Client: The target is a gamma-glutamylcyclotransferase family protein from Gammaproteobacteria. How can a nanobody grip a site of strands and loops that mixes greasy side chains, charges and polar backbone?

Target: MSRTLREQVFVYGTLRRGGSNHRLLRDARLLGAHRTDPVFAMLDVGPYPGVVNGGETAIQGEVYAVTPAQFRELDALEDYPRTYTRQRIATPWGEAWIYLYRPRGQRLPQVPTGDWFHSSRR

Starting nanobody: EVQLVESGGGLVQPGGSLTLSCAASGSTFSEYAMAWYRQAPGKKRELVAGINPEGEAGYMDSVKGRFTISRDNAKNSVYLQMNSLRAEDTAVYYCAANDPDVPGPNYWGQGTLVTVSS

The predicted pose of the binder on its target:
Amino acid sequence: MSRTLREQVFVYGTLRRGGSNHRLLRDARLLGAHRTDPVFAMLDVGPYPGVVNGGETAIQGEVYAVTPAQFRELDALEDYPRTYTRQRIATPWGEAWIYLYRPRGQRLPQVPTGDWFHSSRR
Amino acid sequence: EVQLVESGGGLVQPGGSLTLSCAASGSTFSEYAMAWYRQAPGKKRELVAGINPEGEAGYMDSVKGRFTISRDNAKNSVYLQMNSLRAEDTAVYYCAANDPDVPGPNYWGQGTLVTVSS
């Protein structure tokens, strides 16, 4: 498969630069930062975030072009389709996949900034 | 290394249509992802639509079904067909290009004004 047919993924949590799982994307091409339409909510699952449909929050993240092997590793990390599902969103680079958390009836705190690494600083 | 020039903006009535064009020069256009952004008065610049080198497009929800982004690699051009225009579409529209080797967007045009008003 040539590079021109790679999938694109939008990552918003531990896979972002500086995140605990970013090494899975170390060899992927970073296309750039992106903030989504404000149609989501970001939930605080504890050690990581989960984004769900149906809110009014824009999600801050990064878009990567990934190989099929990298995409399979991301699906495994996210326990797709059990813990997370995925859908497409618009980006400046066309469509990208976003992983969507399945809370299974949990009531979790929200992250109203939509930015998992948001702080007062920095 | 790429220069972008937008055209096609103007005054249009609600419900009307416009086509924006963006001509690129000085580079290998076919390798770049292209996007349209807009900035309304008092608002931050926002994505409207993006298109990868292969022609696969994505649209923000506010314009899906009304706007179409397309590209013609032979003419080094990207287009935005805007139909069913609304007052909230009034903005300066910017063309942007993304070098595949550098995180982007990397290159911006100077913008073209679209005013939707009766």
């Amino acid at each position: 498969m040539s590079r021109t047919l790679r999938e694109q993924v939008f990552v918003y949590g531990t896979l972002r630069r500086g995140g605990s799982n970013h090494r899975l994307l170390r060899d992927a091409r970073l296309l750039g930062a992106h903030r989504t339409d404000p149609v989501f909510a970001m939930l605080d699952v504890g050690p990581y975030p989960g984004v769900v449909n149906g809110g009014e929050t824009a999600i801050q993240g990064e878009v990567y072009a990934v190989t099929p092997a990298q995409f399979r590793e991301l699906d495994a990390l996210e326990d797709y389709p059990r813990t997370y599902t995925r859908q497409r969103i618009a980006t400046p680079w066309g469509e990208a996949w976003i992983y969507l958390y399945r809370p299974r009836g949990q009531r979790l705190p929200q992250v109203p900034t939509g930015d998992w690494f948001h702080s007062s600083r920095r | 290394e790429v220069q972008l020039v937008e055209s096609g903006g103007g005054l249009v009535q609600p419900g009307g249509s416009l086509t924006l064009s963006c001509a690129a020069s000085g580079s290998t256009f076919s390798e770049y992802a292209m996007a349209w952004y807009r900035q309304a008065p008092g608002k931050k610049r926002e994505l409207v639509a993006g298109i990868n080198p292969e022609g696969e497009a994505g649209y923000m929800d506010s314009v899906k079904g009304r706007f179409t982004i397309s590209r013609d690699n032979a003419k080094n051009s990207v287009y935005l067909q805007m139909n069913s225009l609304r007052a909230e579409d009034t903005a300066v529209y910017y063309c942007a290009a993304n070098d595949p080797d550098v995180p982007g967007p990397n290159y911006w045009g100077q913008g073209t004004l679209v005013t939707v008003s009766s």

Consultant: Initially, binder Ala35, Tyr37 and Leu47 surround target Pro92, while binder Ala33 and Asn98 meet target Trp93. CDR3 also reaches the target strand from Arg29 to Leu31. Numbering is sequential along each chain, rather than by an antibody scheme. All structures and binding effects here are computed, not measured.

Client: Does changing binder glycine 58 to lysine make it bind less well?

Consultant: Yes, far less well, by prediction. This CDR2 glycine grazes target Ala90, Gly94 and Glu95. Lysine yields no reliable pose, possibly for lack of room.

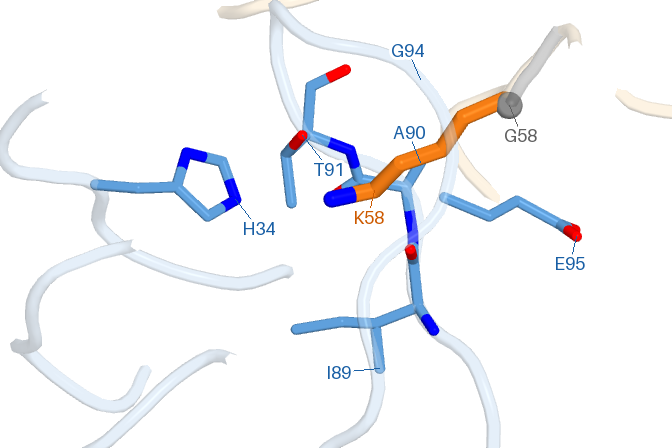
Glycine 58 to lysine is overlaid on the earlier pose near target Ala90, Gly94 and Glu95, with the old residue gray, the new orange and the target blue. The close-ups each come from a single predicted structure, whose polar contacts are dashed; some don't hold up in repeat predictions, and the text doesn't count them.

Client: Should alanine 35 to tryptophan be considered a downgrade?

Consultant: Yes, a large predicted downgrade. The CDR1 methyl rests against target Pro92. An indole probably overfills that space, and the complex becomes uncertain.

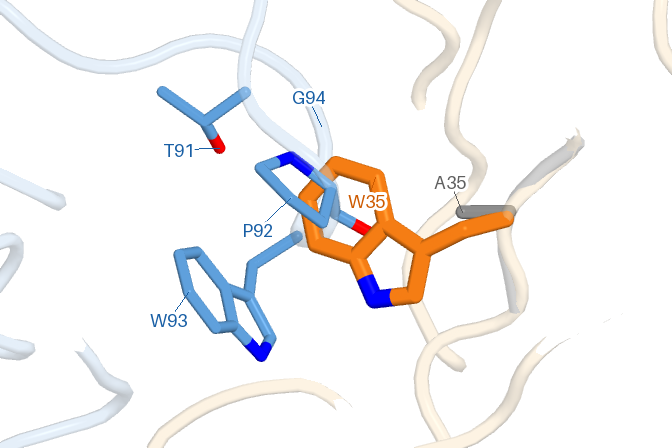
Alanine 35 to tryptophan is overlaid on the earlier pose near target Pro92 and Trp93.

Client: Does proline 103 to aspartate leave binding unchanged?

Consultant: No, predicted binding goes down. This CDR3 proline lies against target Leu30, a greasy neighbor unlikely to suit a carboxylate. No dependable pose emerges.

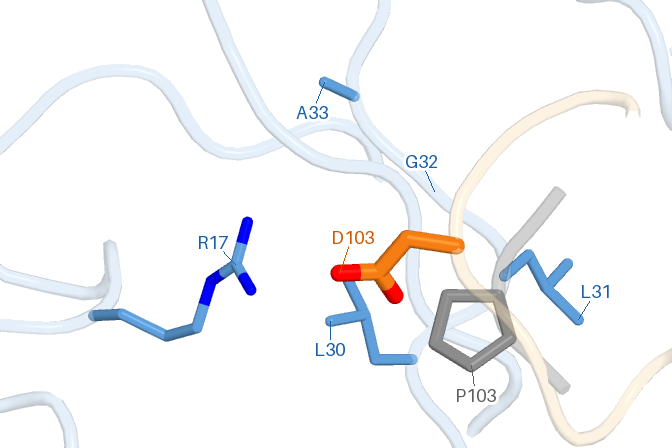
Proline 103 to aspartate is overlaid on the earlier pose near target Arg17 and Leu30.

Client: What happens with glycine 58 to alanine plus asparagine 98 to isoleucine?

Consultant: Computed binding is roughly unchanged, so the start remains the incumbent. Alanine settles against target Ala90 and Gly94, while isoleucine in CDR3 touches target Trp93 without asparagine's hydrogen bond. Binder Lys44 gains packing with target Arg35, but binder Ala33 and Ala35 lose theirs. Gains and losses may cancel.

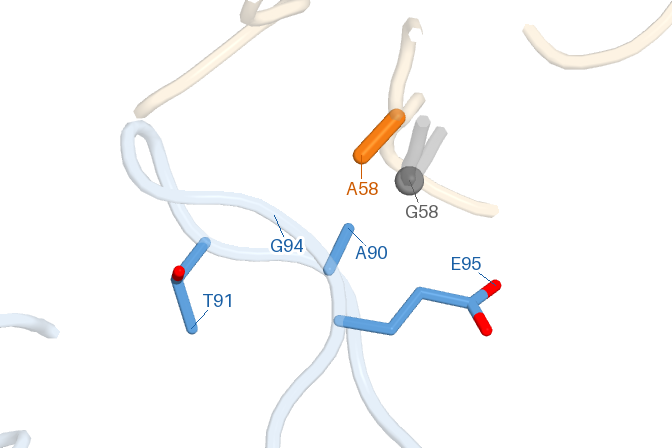
Glycine 58 to alanine appears beside target Ala90 and Gly94.

Client: Would glycine 58 to arginine disrupt binding?

Consultant: Yes, severely in the prediction, with no trustworthy pose. Like lysine, arginine seems too long for the gap beside target Ala90 and Gly94.

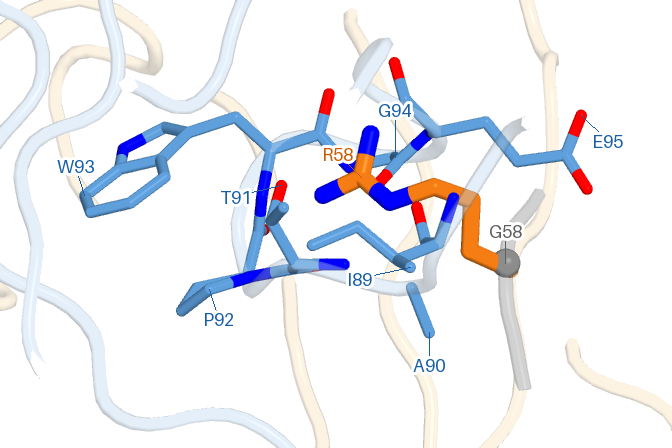
Glycine 58 to arginine is overlaid on the earlier pose near target Ala90 and Gly94.

Client: Does alanine 33 to isoleucine with alanine 57 to tyrosine make a stronger binder or a weaker one?

Consultant: A weaker one is predicted, its placement unsure. Ala33 in CDR1 contacts target Trp93, and Ala57 in CDR2 skims target Glu95. Either larger replacement could crowd the interface.

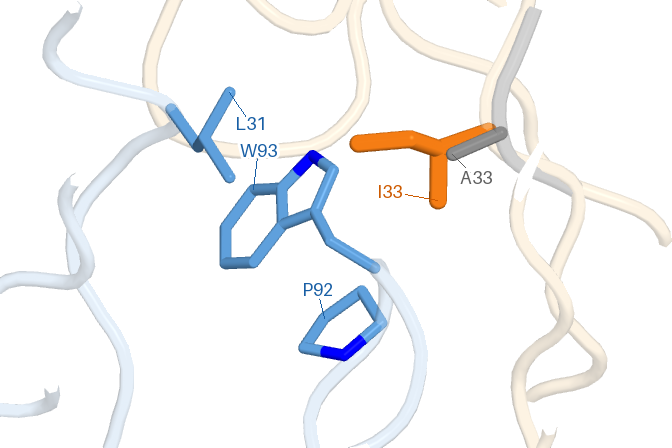
Alanine 33 to isoleucine is overlaid on the earlier pose near target Trp93.

Client: Does the variant combining glycine 58 to arginine and asparagine 98 to phenylalanine bind less well?

Consultant: Yes, modelled binding is far weaker, without a settled pose. Phenylalanine cannot keep the hydrogen bond to target Trp93, but arginine alone already causes a large drop.

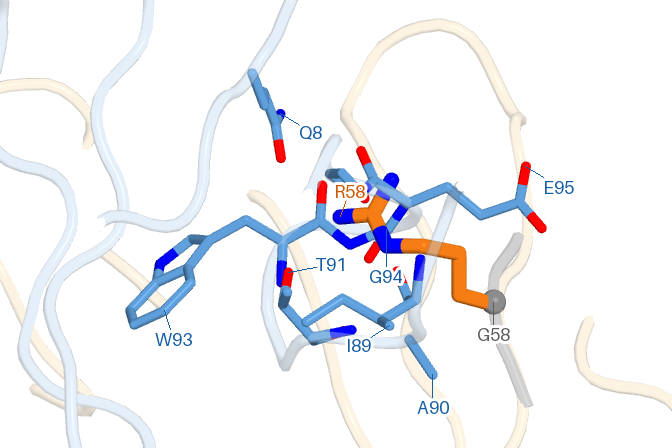
Glycine 58 to arginine is overlaid on the earlier pose near target Ala90, Trp93 and Glu95.

Client: Is isoleucine 51 to methionine a downgrade?

Consultant: No, a predicted upgrade, and the new incumbent. Isoleucine in CDR2 only brushes target Pro92 and Gly94, whereas methionine's backbone hydrogen-bonds to the backbone of that proline. The unbranched side chain may let the main chain sit closer.

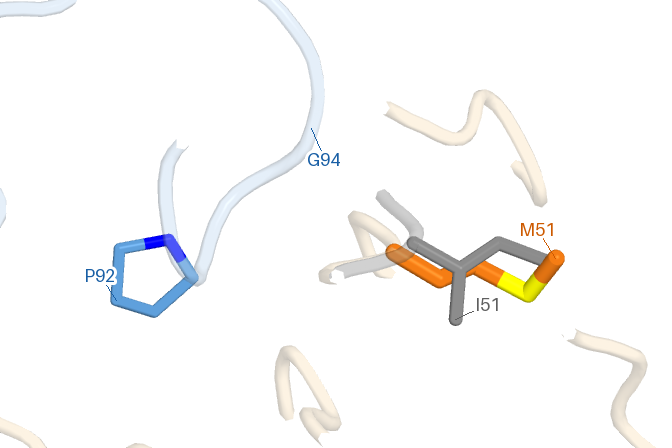
Isoleucine 51 to methionine appears beside target Pro92 and Gly94.

Client: Does glycine 58 to proline leave binding as it is?

Consultant: No, expected binding falls steeply, and the pose is unresolved. Proline removes a backbone NH and restricts the chain, perhaps distorting the approach to target Ala90 and Gly94.

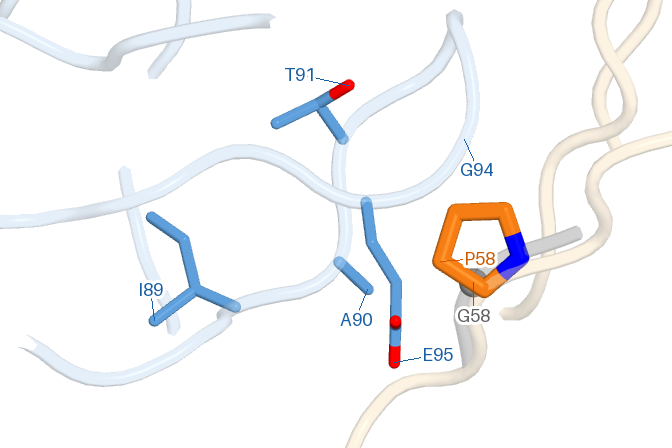
Glycine 58 to proline is overlaid on the earlier pose near target Ala90 and Gly94.

Client: What happens with proline 103 to aspartate on this incumbent?

Consultant: Predicted binding gets much weaker. Aspartate forms a salt bridge with target Arg17, which apparently cannot replace proline's rigidity or its fit against target Leu30.

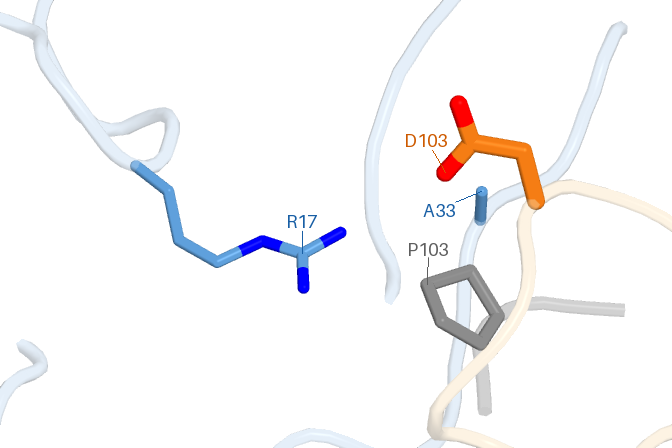
Proline 103 to aspartate appears near target Arg17 and Ala33, with the old binder overlaid on the new pose.

Client: Would glycine 50 to threonine plus proline 100 to tyrosine disrupt binding?

Consultant: Yes, heavy disruption is predicted, leaving no convincing pose. Gly50 in CDR2 lightly touches target Thr91, Pro92 and Gly94, and the backbone of Pro100 in CDR3 hydrogen-bonds to target Arg29. Crowding or a reshaped loop could be responsible, but this round cannot separate them.

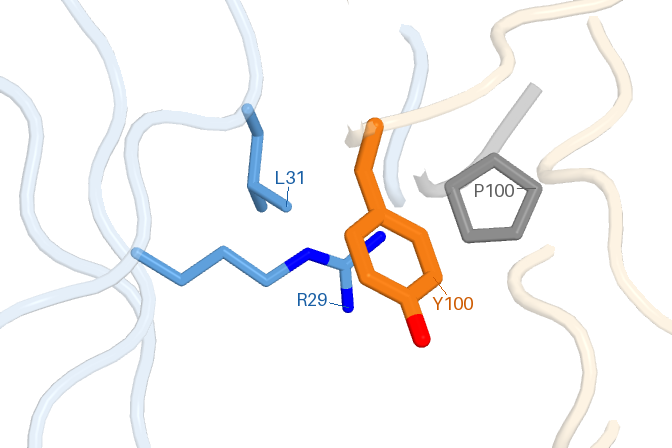
Proline 100 to tyrosine is overlaid on the earlier pose near target Arg29 and Leu31.

Client: Is the binder stronger or weaker with asparagine 98 to isoleucine alone?

Consultant: Weaker, as modelled. Packing against target Trp93 survives, but the hydrogen bond goes. Alanine at binder position 58 may have offset this cost earlier, though the incumbent has since changed.

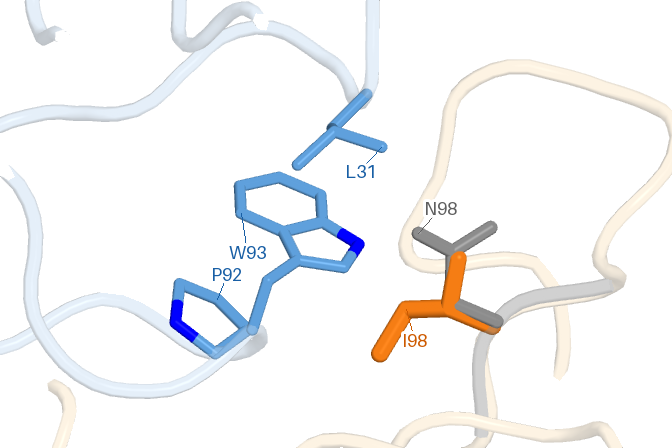
Asparagine 98 to isoleucine appears beside target Trp93.

Client: Does the glutamate 54 to tyrosine variant bind less well?

Consultant: Yes, it is expected to. The CDR2 glutamate has no steady partner, and tyrosine reaches target Leu5. However, binder Leu47 loses contact with target His34, which may outweigh both that gain and relief of repulsion between binder Lys44 and target Arg35.

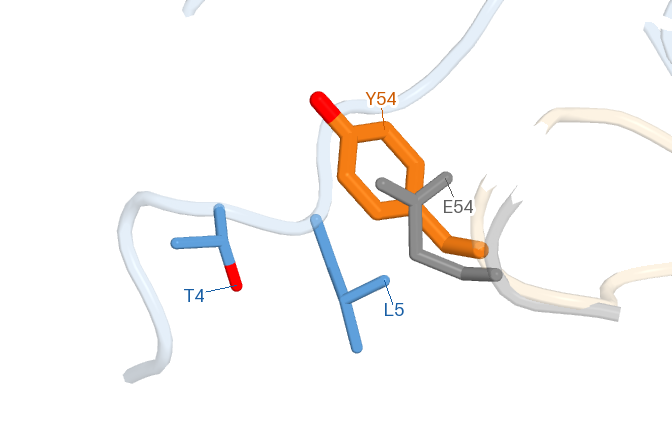
Glutamate 54 to tyrosine appears beside target Thr4 and Leu5.

Client: Should we count glycine 58 to asparagine as a downgrade?

Consultant: Yes, a major one by prediction, with no clear pose. Even this modest, neutral side chain seems too much beside target Ala90 and Gly94.

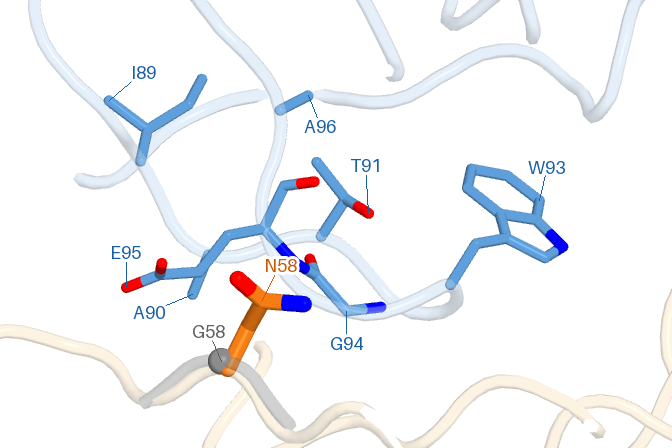
Glycine 58 to asparagine is overlaid on the earlier pose near target Ala90 and Gly94.

Client: Does glutamate 56 to asparagine leave binding unchanged?

Consultant: No, computed binding goes up, and the edit joins Met51 in the incumbent. The CDR2 glutamate merely skirts target Gly94, while asparagine hydrogen-bonds to the backbone of target Glu95. An amide can donate where a carboxylate cannot, and removing negative charge may also help.

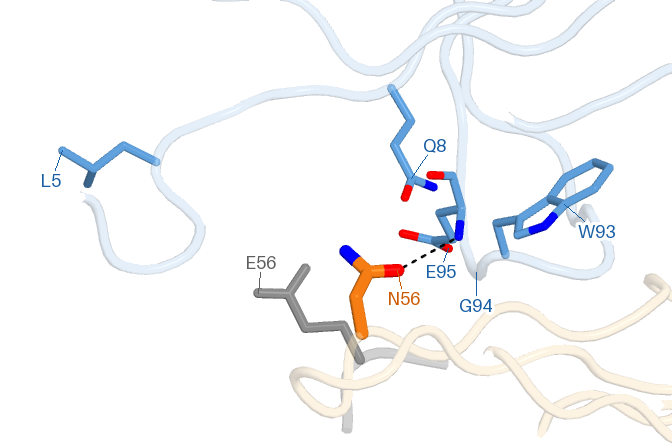
Glutamate 56 to asparagine appears beside target Gly94 and Glu95.

Client: What if we go with methionine 51 to isoleucine and alanine 57 to proline?

Consultant: Modelled binding weakens, so the incumbent stays. The backbone bond to target Pro92 disappears, as does binder Leu47's contact with target His34. Proline, like alanine, hardly reaches target Gly94 and Glu95. The loss fits methionine's earlier benefit, although proline may contribute.

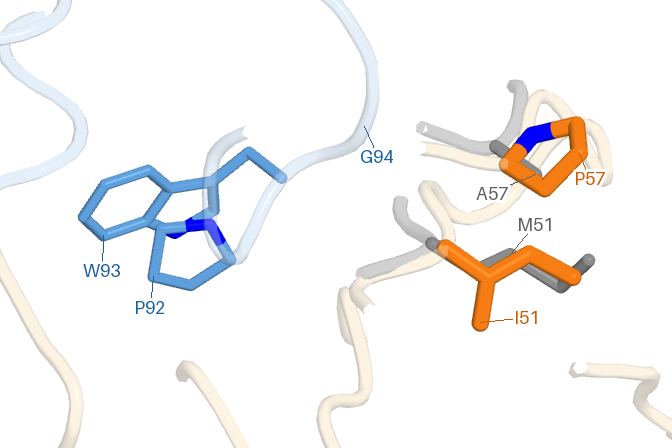
Methionine 51 to isoleucine and alanine 57 to proline appear with target Pro92, Trp93 and Gly94.

Client: Would tyrosine 59 to leucine with asparagine 98 to serine disrupt binding?

Consultant: No, the pair enhances predicted binding and is kept. Position 59 in CDR2 scarcely touches target Ala90 either way. In the outgoing incumbent, Asn98 lies against target Trp93 without its initial hydrogen bond, whereas serine makes both contacts. That may explain the gain, but neither edit is isolated.

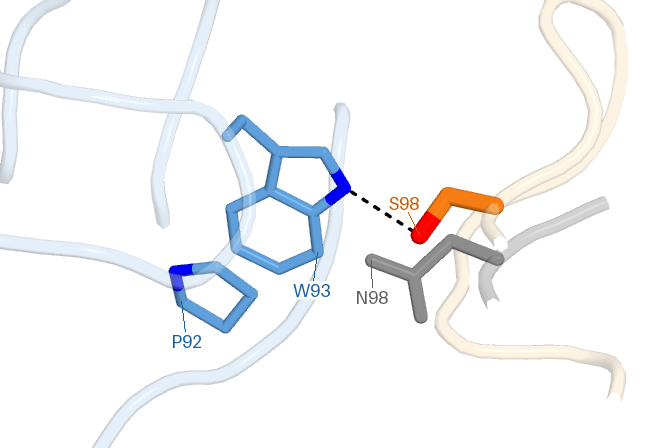
Asparagine 98 to serine appears beside target Pro92 and Trp93.

Client: Which design is best overall?

Consultant: The one carrying Met51, Asn56, Leu59 and Ser98. It has a confidently modelled interface and far better predicted binding than the start.

Its sequence: EVQLVESGGGLVQPGGSLTLSCAASGSTFSEYAMAWYRQAPGKKRELVAGMNPEGNAGLMDSVKGRFTISRDNAKNSVYLQMNSLRAEDTAVYYCAASDPDVPGPNYWGQGTLVTVSS

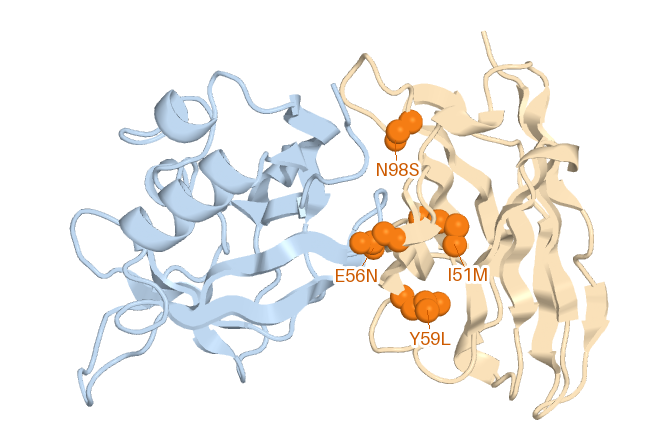
The final complex shows the target in pale blue and the binder in pale orange, with side chains that differ from the start as orange spheres.

Client: What does this target want from a binder?

Consultant: The predictions favor compact nonpolar packing: binder Ala35 and Leu47 against target Pro92, binder Ala33 and Pro105 against target Trp93, and binder Pro103 against target Leu30. They also favor hydrogen bonds, from a small polar residue at binder position 98 to target Trp93, from binder Asn56 to the backbone of target Glu95, and between the backbones of binder Gly104 and target Leu31.

Within the binder, they prefer methionine to isoleucine at 51, and glycine, or possibly alanine, at 58. They disfavor anything larger at 58, tryptophan at 35, tyrosine at 54 and aspartate at 103, even when that aspartate offers a salt bridge.